# Mutating a nanobody against CutA

The target is the cyanobacterial divalent-cation tolerance protein CutA: MTNFGVVYVTASSQAEAEMIADALVRDGLAACVSLFPIQSVYIWQQEICRESEWQLLVKTRQEQYPAIEAKVKILHSYTTPEIIFLPIVTGCPTYLEWMHTQTASSQP

The starting nanobody is: EVQLQASGGGLVQPGGSLRLSCAASGIIVSIYTMSWYRQAPGKQREVVATISKNGYIRYQDSVEGRFTISRDMAKNTVYLQMNSLKPEDTAVYFCNAAGGEIRSGNYWGQGTQVTVSS

Predicted starting complex, target first:
Amino acid sequence: MTNFGVVYVTASSQAEAEMIADALVRDGLAACVSLFPIQSVYIWQQEICRESEWQLLVKTRQEQYPAIEAKVKILHSYTTPEIIFLPIVTGCPTYLEWMHTQTASSQP
Amino acid sequence: EVQLQASGGGLVQPGGSLRLSCAASGIIVSIYTMSWYRQAPGKQREVVATISKNGYIRYQDSVEGRFTISRDMAKNTVYLQMNSLKPEDTAVYFCNAAGGEIRSGNYWGQGTQVTVSS
């Protein structure tokens, strides 16, 4: 089990996703944020809902999660945003080392 | 009925200024993520400036320092002040409102043309 992981965050638009990603990287909270459009399917008020959204994959260290959650909640337009941490069991050592370097300081 | 009405475009010389307005009805701009996008001919629509509901602002690198996004809560309007305009800023500009609960909207205004030519 490493000290690294990926935070999953879903955003309402490309603009929101890019804004959140930029903020997390500039604050040194994330080494990298990957963005891509998704389609979300779920039931709301007994109807099947289909939404175009954006998925963020926030590559970071576990100790950064509380600050990431706080930052995302401030920036996000959703009342209840998806913010979940998935731990990285193992990974390429040079990549994990890079993730540590990018998140070891408080700022860009 | 949500409506976003974008205006303020026009023809301007390089180095000039324009102020775009996005008047909103059916939503309150302070509880949505408001953004300006632009699309030049033959190019994909791109994000220019964004303001979150709590007032956090992000600009595309190429416009930072020249463009300013702002909100007027009393008029329920979002602005894009564009200074030091360059020919590469020529595009149709669109405002966007996104957010809310799980079943929220992603709303677009009609575009307003900005043309910067010598």

The nanobody's CDR2 and neighbouring framework cover a helical surface of CutA around Ala15, Met19 and Leu75, while CDR3 reaches the target's Ser12 and Trp44. Numbering is sequential along each chain.

All structures and binding changes here are computed, not measured at the bench. Each variant is compared with the parent sequence, the best design so far, and every mutation is in the nanobody.

## Ser52 to Ala and Arg103 to Lys

Q: What happens when Ser52 becomes Ala and Arg103 becomes Lys?

A: Predicted affinity rises, and this becomes the parent sequence. In CDR2, Ala52 keeps the serine's contact with the target's Met19 and adds Leu75, a greasy pair that may suit a methyl group. In CDR3, Lys103 lies against CutA's Trp44 and Cys49, as arginine did. The nanobody's Lys53 also gains a hydrogen bond to the target's His76 backbone. Neither mutation can be credited alone.

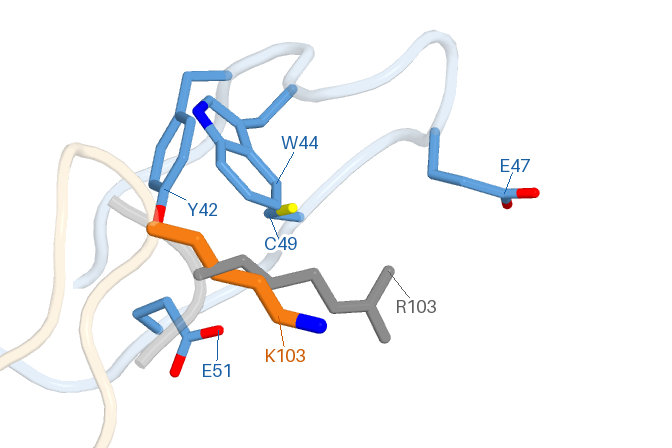
Arg103 to Lys, with the old side chain gray, the new one orange, and target residues including Trp44 and Cys49 blue. Dashes in these pictures mark polar contacts in a single prediction; the description keeps to bonds found in a majority of the models.

## Arg58 to Tyr

Q: How does Tyr fare in place of CDR2's Arg58?

A: It is predicted to be tolerated, and the parent sequence stands. Arginine's salt bridges to the target's Glu18 and Asp22 disappear, but the ring still rests on both residues and on Met19. That packing, with new contacts elsewhere, may offset the lost charge.

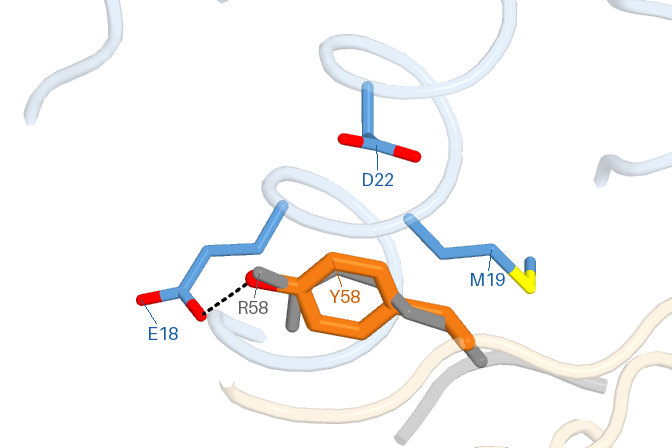
Arg58 to Tyr beside the target's Glu18, Met19 and Asp22.

## Thr50 to Trp

Q: What follows from changing Thr50 to Trp?

A: Predicted affinity falls steeply, and no reliable binding arrangement emerges. This CDR2 threonine sits against the target's Ala15 and Met19, where an indole probably has too little room.

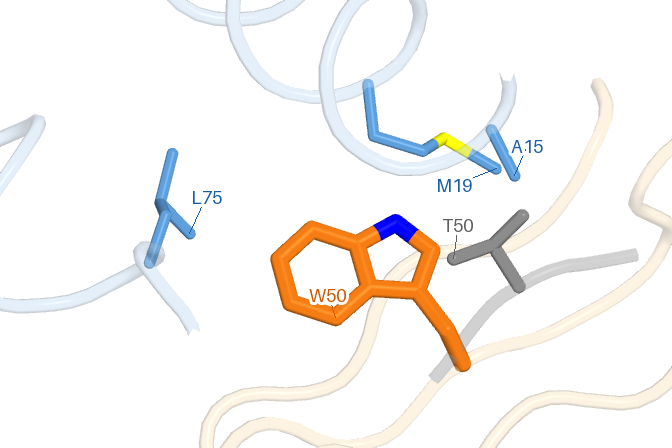
Thr50 to Trp near the target's Ala15, Met19 and Leu75.

## Gly99 to Ser

Q: And Gly99 to Ser, in CDR3?

A: This is predicted to be severely damaging, leaving the complex uncertain. Glycine only grazes the target's Ser12, Ser77 and Tyr78. It may permit a close approach, or a backbone conformation that other residues resist.

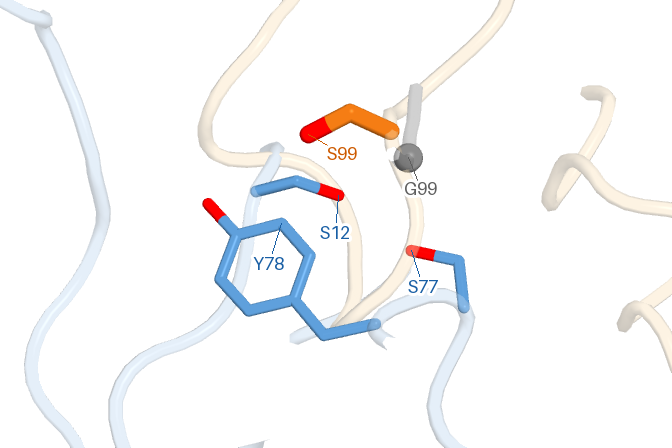
Gly99 to Ser, overlaid on the earlier pose, with the target's Ser12, Ser77 and Tyr78.

## Ser35 to Arg and Arg58 to Gly

Q: What if Ser35 becomes Arg while Arg58 becomes Gly?

A: Predicted affinity drops sharply, with no dependable pose. CDR1's Ser35 just brushes the target's Ala15, so arginine may crowd it, while Gly58 has no side chain to offer CutA's Glu18, Met19 and Asp22. Either mutation could be responsible.

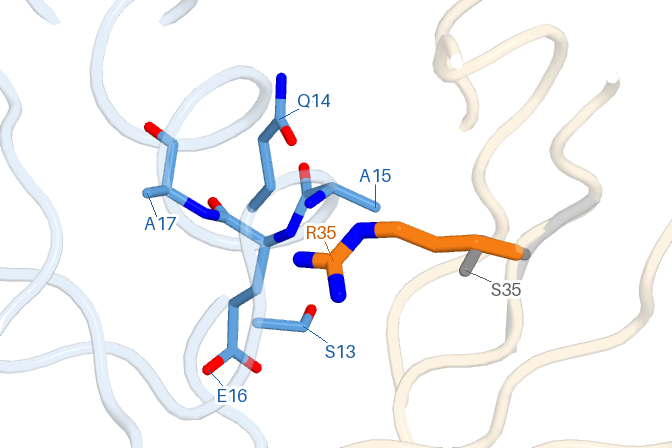
Ser35 to Arg, overlaid on the earlier pose, beside target residues Ser13 through Ala17.

## Gly99 to Glu

Q: What does Glu do in place of Gly99?

A: The mutation is predicted to be highly damaging, and the docking becomes unreliable. A long, charged side chain may not fit where glycine skims the target's Ser12, Ser77 and Tyr78.

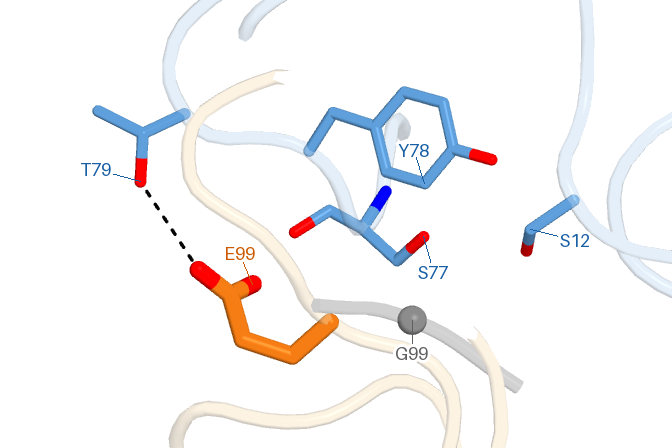
Gly99 to Glu near the target's Ser12, Ser77, Tyr78 and Thr79.

## Ser35 to Asn

Q: How does Ser35 to Asn turn out?

A: Predicted affinity falls a long way, and the nanobody cannot be placed with confidence. Asparagine is polar like serine but larger, perhaps too large beside the target's Ala15.

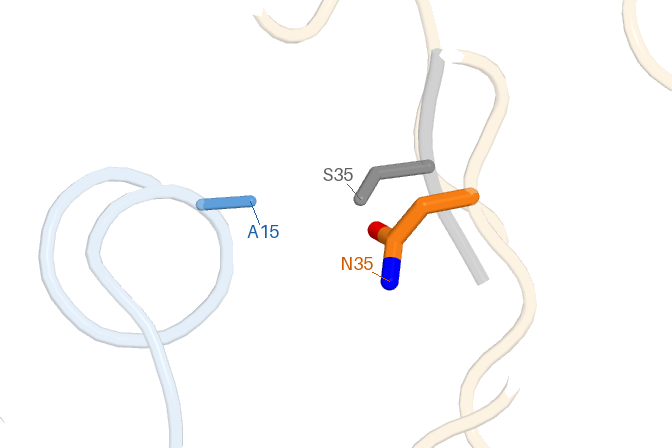
Ser35 to Asn beside the target's Ala15.

## Ala52 to Asn

Q: What comes of replacing Ala52 with Asn?

A: It is predicted to be damaging. Asparagine keeps touching the target's Met19 and trades packing on Leu75 for hydrogen bonds to the Ile74 and Leu75 backbone. Meanwhile, the nanobody's Thr33 loses its hydrogen bond and packing with CutA's Glu16. Accommodating the amide may shift the interface, costing more than the new bonds repay.

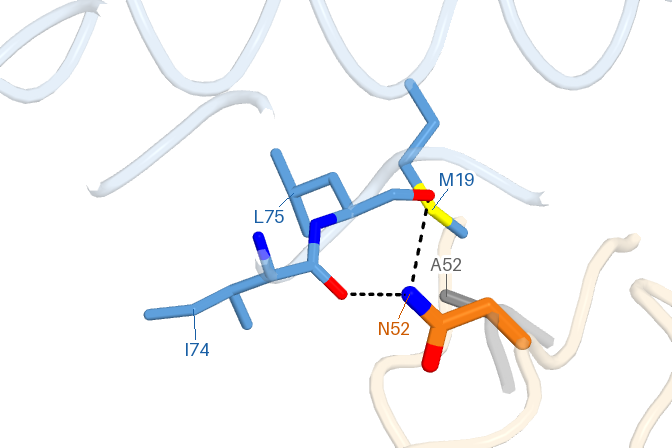
Ala52 to Asn with the target's Met19, Ile74 and Leu75.

## Asn54 to Met and Gly99 to Leu

Q: What about Asn54 to Met together with Gly99 to Leu?

A: The pair is predicted to be very damaging and yields no trustworthy pose. CDR2's Asn54 lies against the target's Ile74, a plausible partner for methionine. The earlier variants cast suspicion on Leu99, near CutA's Ser77 and Tyr78, but the effects cannot be separated.

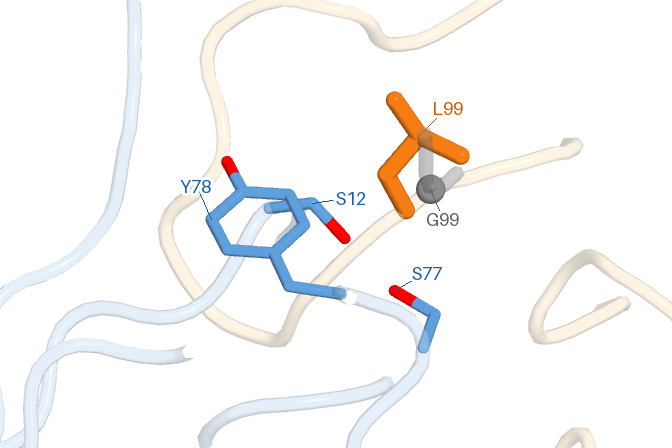
Gly99 to Leu, overlaid on the earlier pose, with the target's Ser12, Ser77 and Tyr78.

## Lys103 to Val

Q: What is the effect of Lys103 to Val?

A: Predicted affinity falls. Valine retains the target's Trp44 and picks up Tyr42, but gives up Cys49. CDR3 gains contacts with CutA's Thr80, while the nanobody's Thr33 and Lys53 lose contacts. A long, flexible side chain may lie along Trp44 better than a short, branched one.

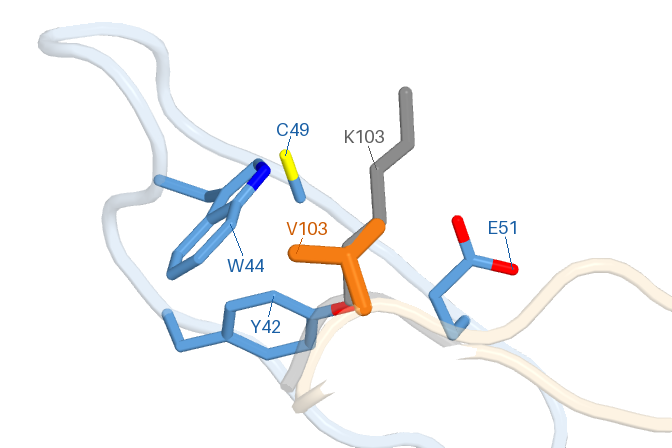
Lys103 to Val among the target's Tyr42, Trp44, Cys49 and Glu51.

## Ser35 to Gly

Q: What happens when Ser35 becomes Gly?

A: Predicted affinity plunges, and the pose is unresolved. Crowding the target's Ala15 cannot be the cause, since glycine is smaller. Serine may support the nanobody's own structure, although its slight contact does not explain the result.

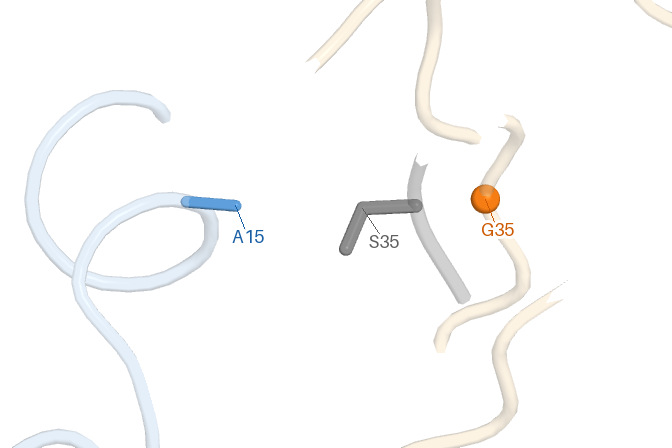
Ser35 to Gly beside the target's Ala15.

## Gly99 to Asp

Q: How does Asp fare in place of Gly99?

A: It is predicted to be strongly damaging, with no credible complex. Serine, glutamate and aspartate all fare poorly by the target's Ser12, Ser77 and Tyr78, suggesting that the trouble is having a side chain at all.

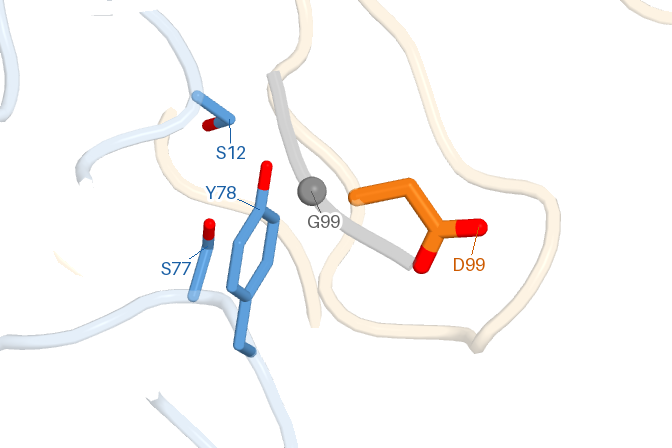
Gly99 to Asp near the target's Ser12, Ser77 and Tyr78.

## Thr50 to Tyr and Ala52 to Val

Q: What if Thr50 becomes Tyr and Ala52 becomes Val?

A: A large fall in affinity is predicted, and the docking is uncertain. Both parent residues touch the target's Met19, with Ala15 and Leu75 on either side. Enlarging both probably overfills this space, though neither can be blamed individually.

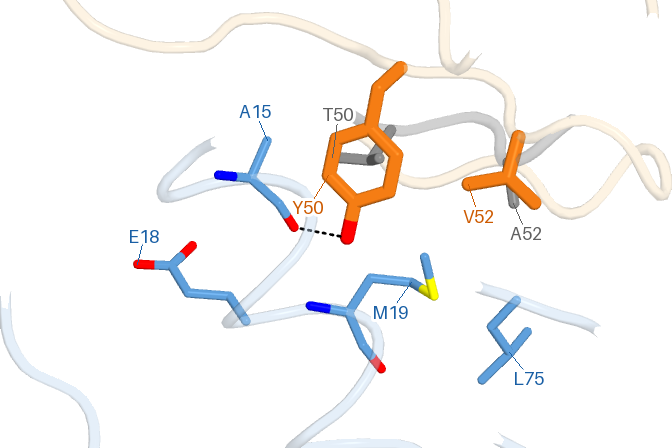
Thr50 to Tyr and Ala52 to Val with the target's Ala15, Glu18, Met19 and Leu75.

## Ala98 to Val

Q: Where does Ala98 to Val, in CDR3, lead?

A: It is predicted to be tolerated, without displacing the parent sequence. Alanine's backbone hydrogen bond to the target's Ser77 gives way to valine packing against Ser12 and Ser13. New CDR3 hydrogen bonds to CutA's Tyr78 and Thr80 may balance contacts lost by the nanobody's Thr33, Ala52 and Lys53.

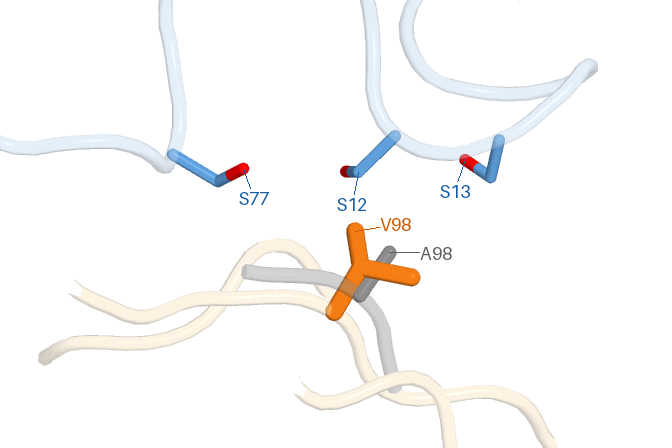
Ala98 to Val with the target's Ser12, Ser13 and Ser77.

## Lys53 to Gln

Q: What does Lys53 to Gln do in CDR2?

A: Predicted affinity falls sharply. Lysine's hydrogen bond to the target's His76 backbone is replaced by one from glutamine to the Ser77 backbone. The nanobody's Thr33 and Ala52 also stop packing against CutA's Glu16 and Leu75, respectively. The positive charge may matter, but these contacts do not explain so large a drop.

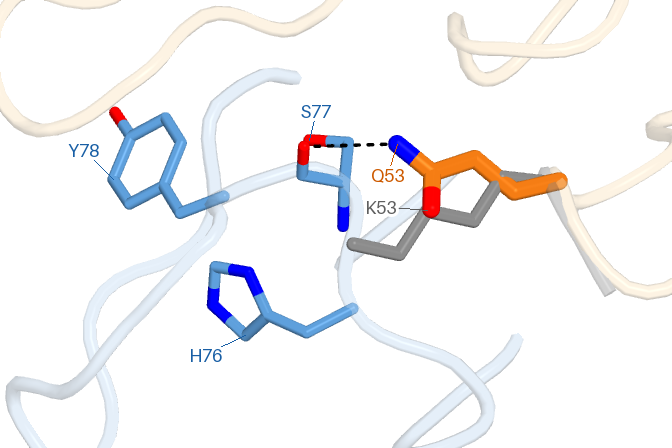
Lys53 to Gln beside the target's His76, Ser77 and Tyr78.

## Ser104 to Ile

Q: What results from Ser104 to Ile, in CDR3?

A: The mutation is predicted to be advantageous and is carried forward. Serine touches only the target's Tyr78, whereas isoleucine also reaches Tyr42, Glu51 and Glu53, and its backbone hydrogen-bonds to Tyr42. Burying a hydrophobic side chain against these tyrosines plausibly drives the gain, which comes even though the nanobody's Lys53 loses its bond to CutA's His76.

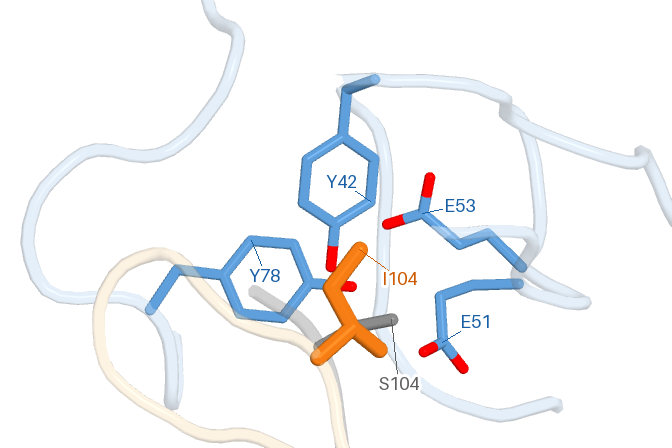
Ser104 to Ile among the target's Tyr42, Glu51, Glu53 and Tyr78.

## Ile102 to Glu

Q: And Ile102 to Glu, in the same loop?

A: Predicted affinity rises, making this the new parent sequence. Isoleucine leans on the target's Trp44, which glutamate hardly touches, and the nanobody's Lys53 stops packing against CutA's Ser77. Glutamate may be comfortable facing water, but the contacts do not account for the gain.

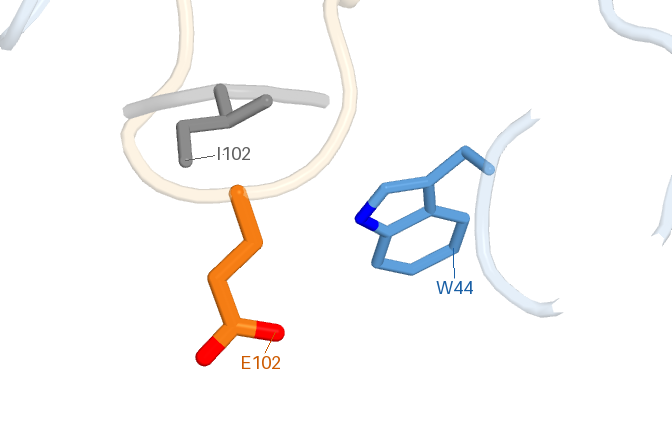
Ile102 to Glu by the target's Trp44, with the old binder overlaid on the new pose.

## Ala52 to Tyr

Q: How does Ala52 to Tyr turn out?

A: It is predicted to be severely damaging, with no convincing pose. Alanine sits against the target's Met19, and the ring probably cannot fit, consistent with the losses for asparagine and the valine-containing pair.

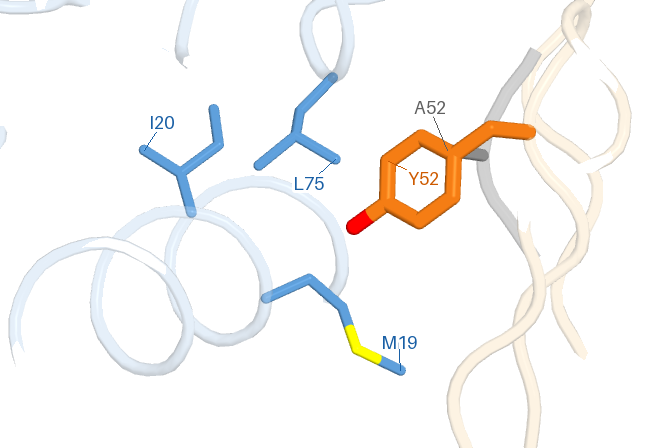
Ala52 to Tyr near the target's Met19, Ile20 and Leu75.

## Tyr56 to Met

Q: What follows when CDR2's Tyr56 becomes Met?

A: Predicted affinity falls steeply, and the nanobody's placement becomes doubtful. Tyrosine covers the target's Met19 and Leu75. Methionine is also hydrophobic, but may lack the broad, rigid face this patch needs.

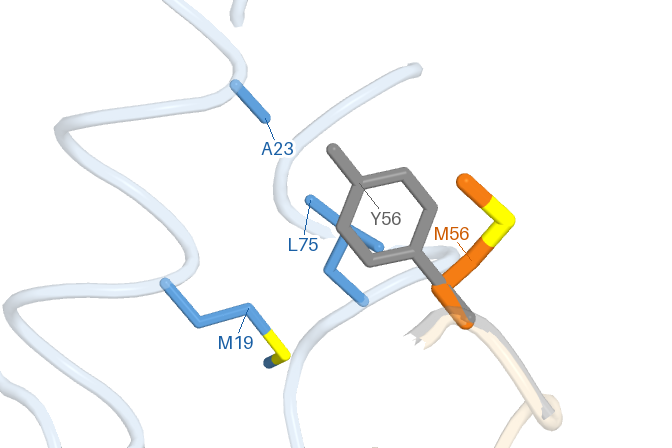
Tyr56 to Met, overlaid on the earlier pose, with the target's Met19, Ala23 and Leu75.

## The resulting nanobody

The best design combines Ser52 to Ala, Ile102 to Glu, Arg103 to Lys and Ser104 to Ile: EVQLQASGGGLVQPGGSLRLSCAASGIIVSIYTMSWYRQAPGKQREVVATIAKNGYIRYQDSVEGRFTISRDMAKNTVYLQMNSLKPEDTAVYFCNAAGGEEKIGNYWGQGTQVTVSS

Its modelled interface is confident, and its predicted affinity is far above that of the starting nanobody.

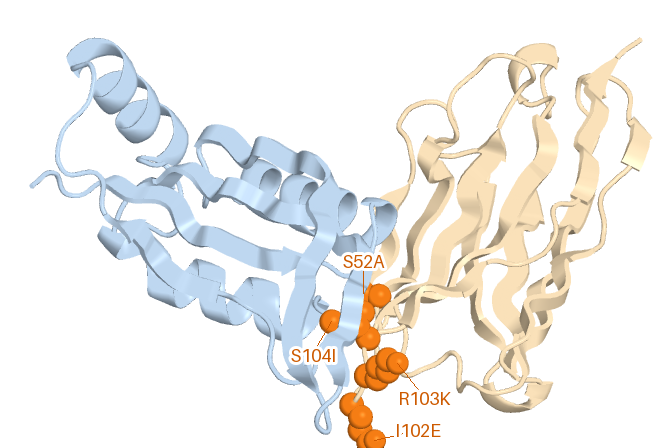
The final complex, with CutA pale blue, the nanobody pale orange, and the side chains that differ from the start as orange spheres.

## What CutA wants from a binder

The predictions favor a close fit over the target's Ala15, Met19 and Leu75, with the nanobody's small Thr50 and Ala52 beside an aromatic Tyr56. Around this core, the nanobody's Thr33 hydrogen-bonds to CutA's Glu16, framework Tyr37 and Val47 meet its Ala15, and Asp61 pairs with its Arg26. Nanobody position 58, facing the target's Glu18 and Asp22, accepts arginine or tyrosine.

In CDR3, the predictions favor hydrophobic Ile104 against the target's Tyr42 and Tyr78, and a long side chain such as Lys103 along its Trp44. Position 102 prefers glutamate to isoleucine, while position 98 takes alanine or valine.

The models argue against adding bulk at nanobody positions 50 and 52, exchanging Lys53 for glutamine or Tyr56 for methionine, and replacing Ser35 or Gly99, which appear essential despite scarcely touching CutA.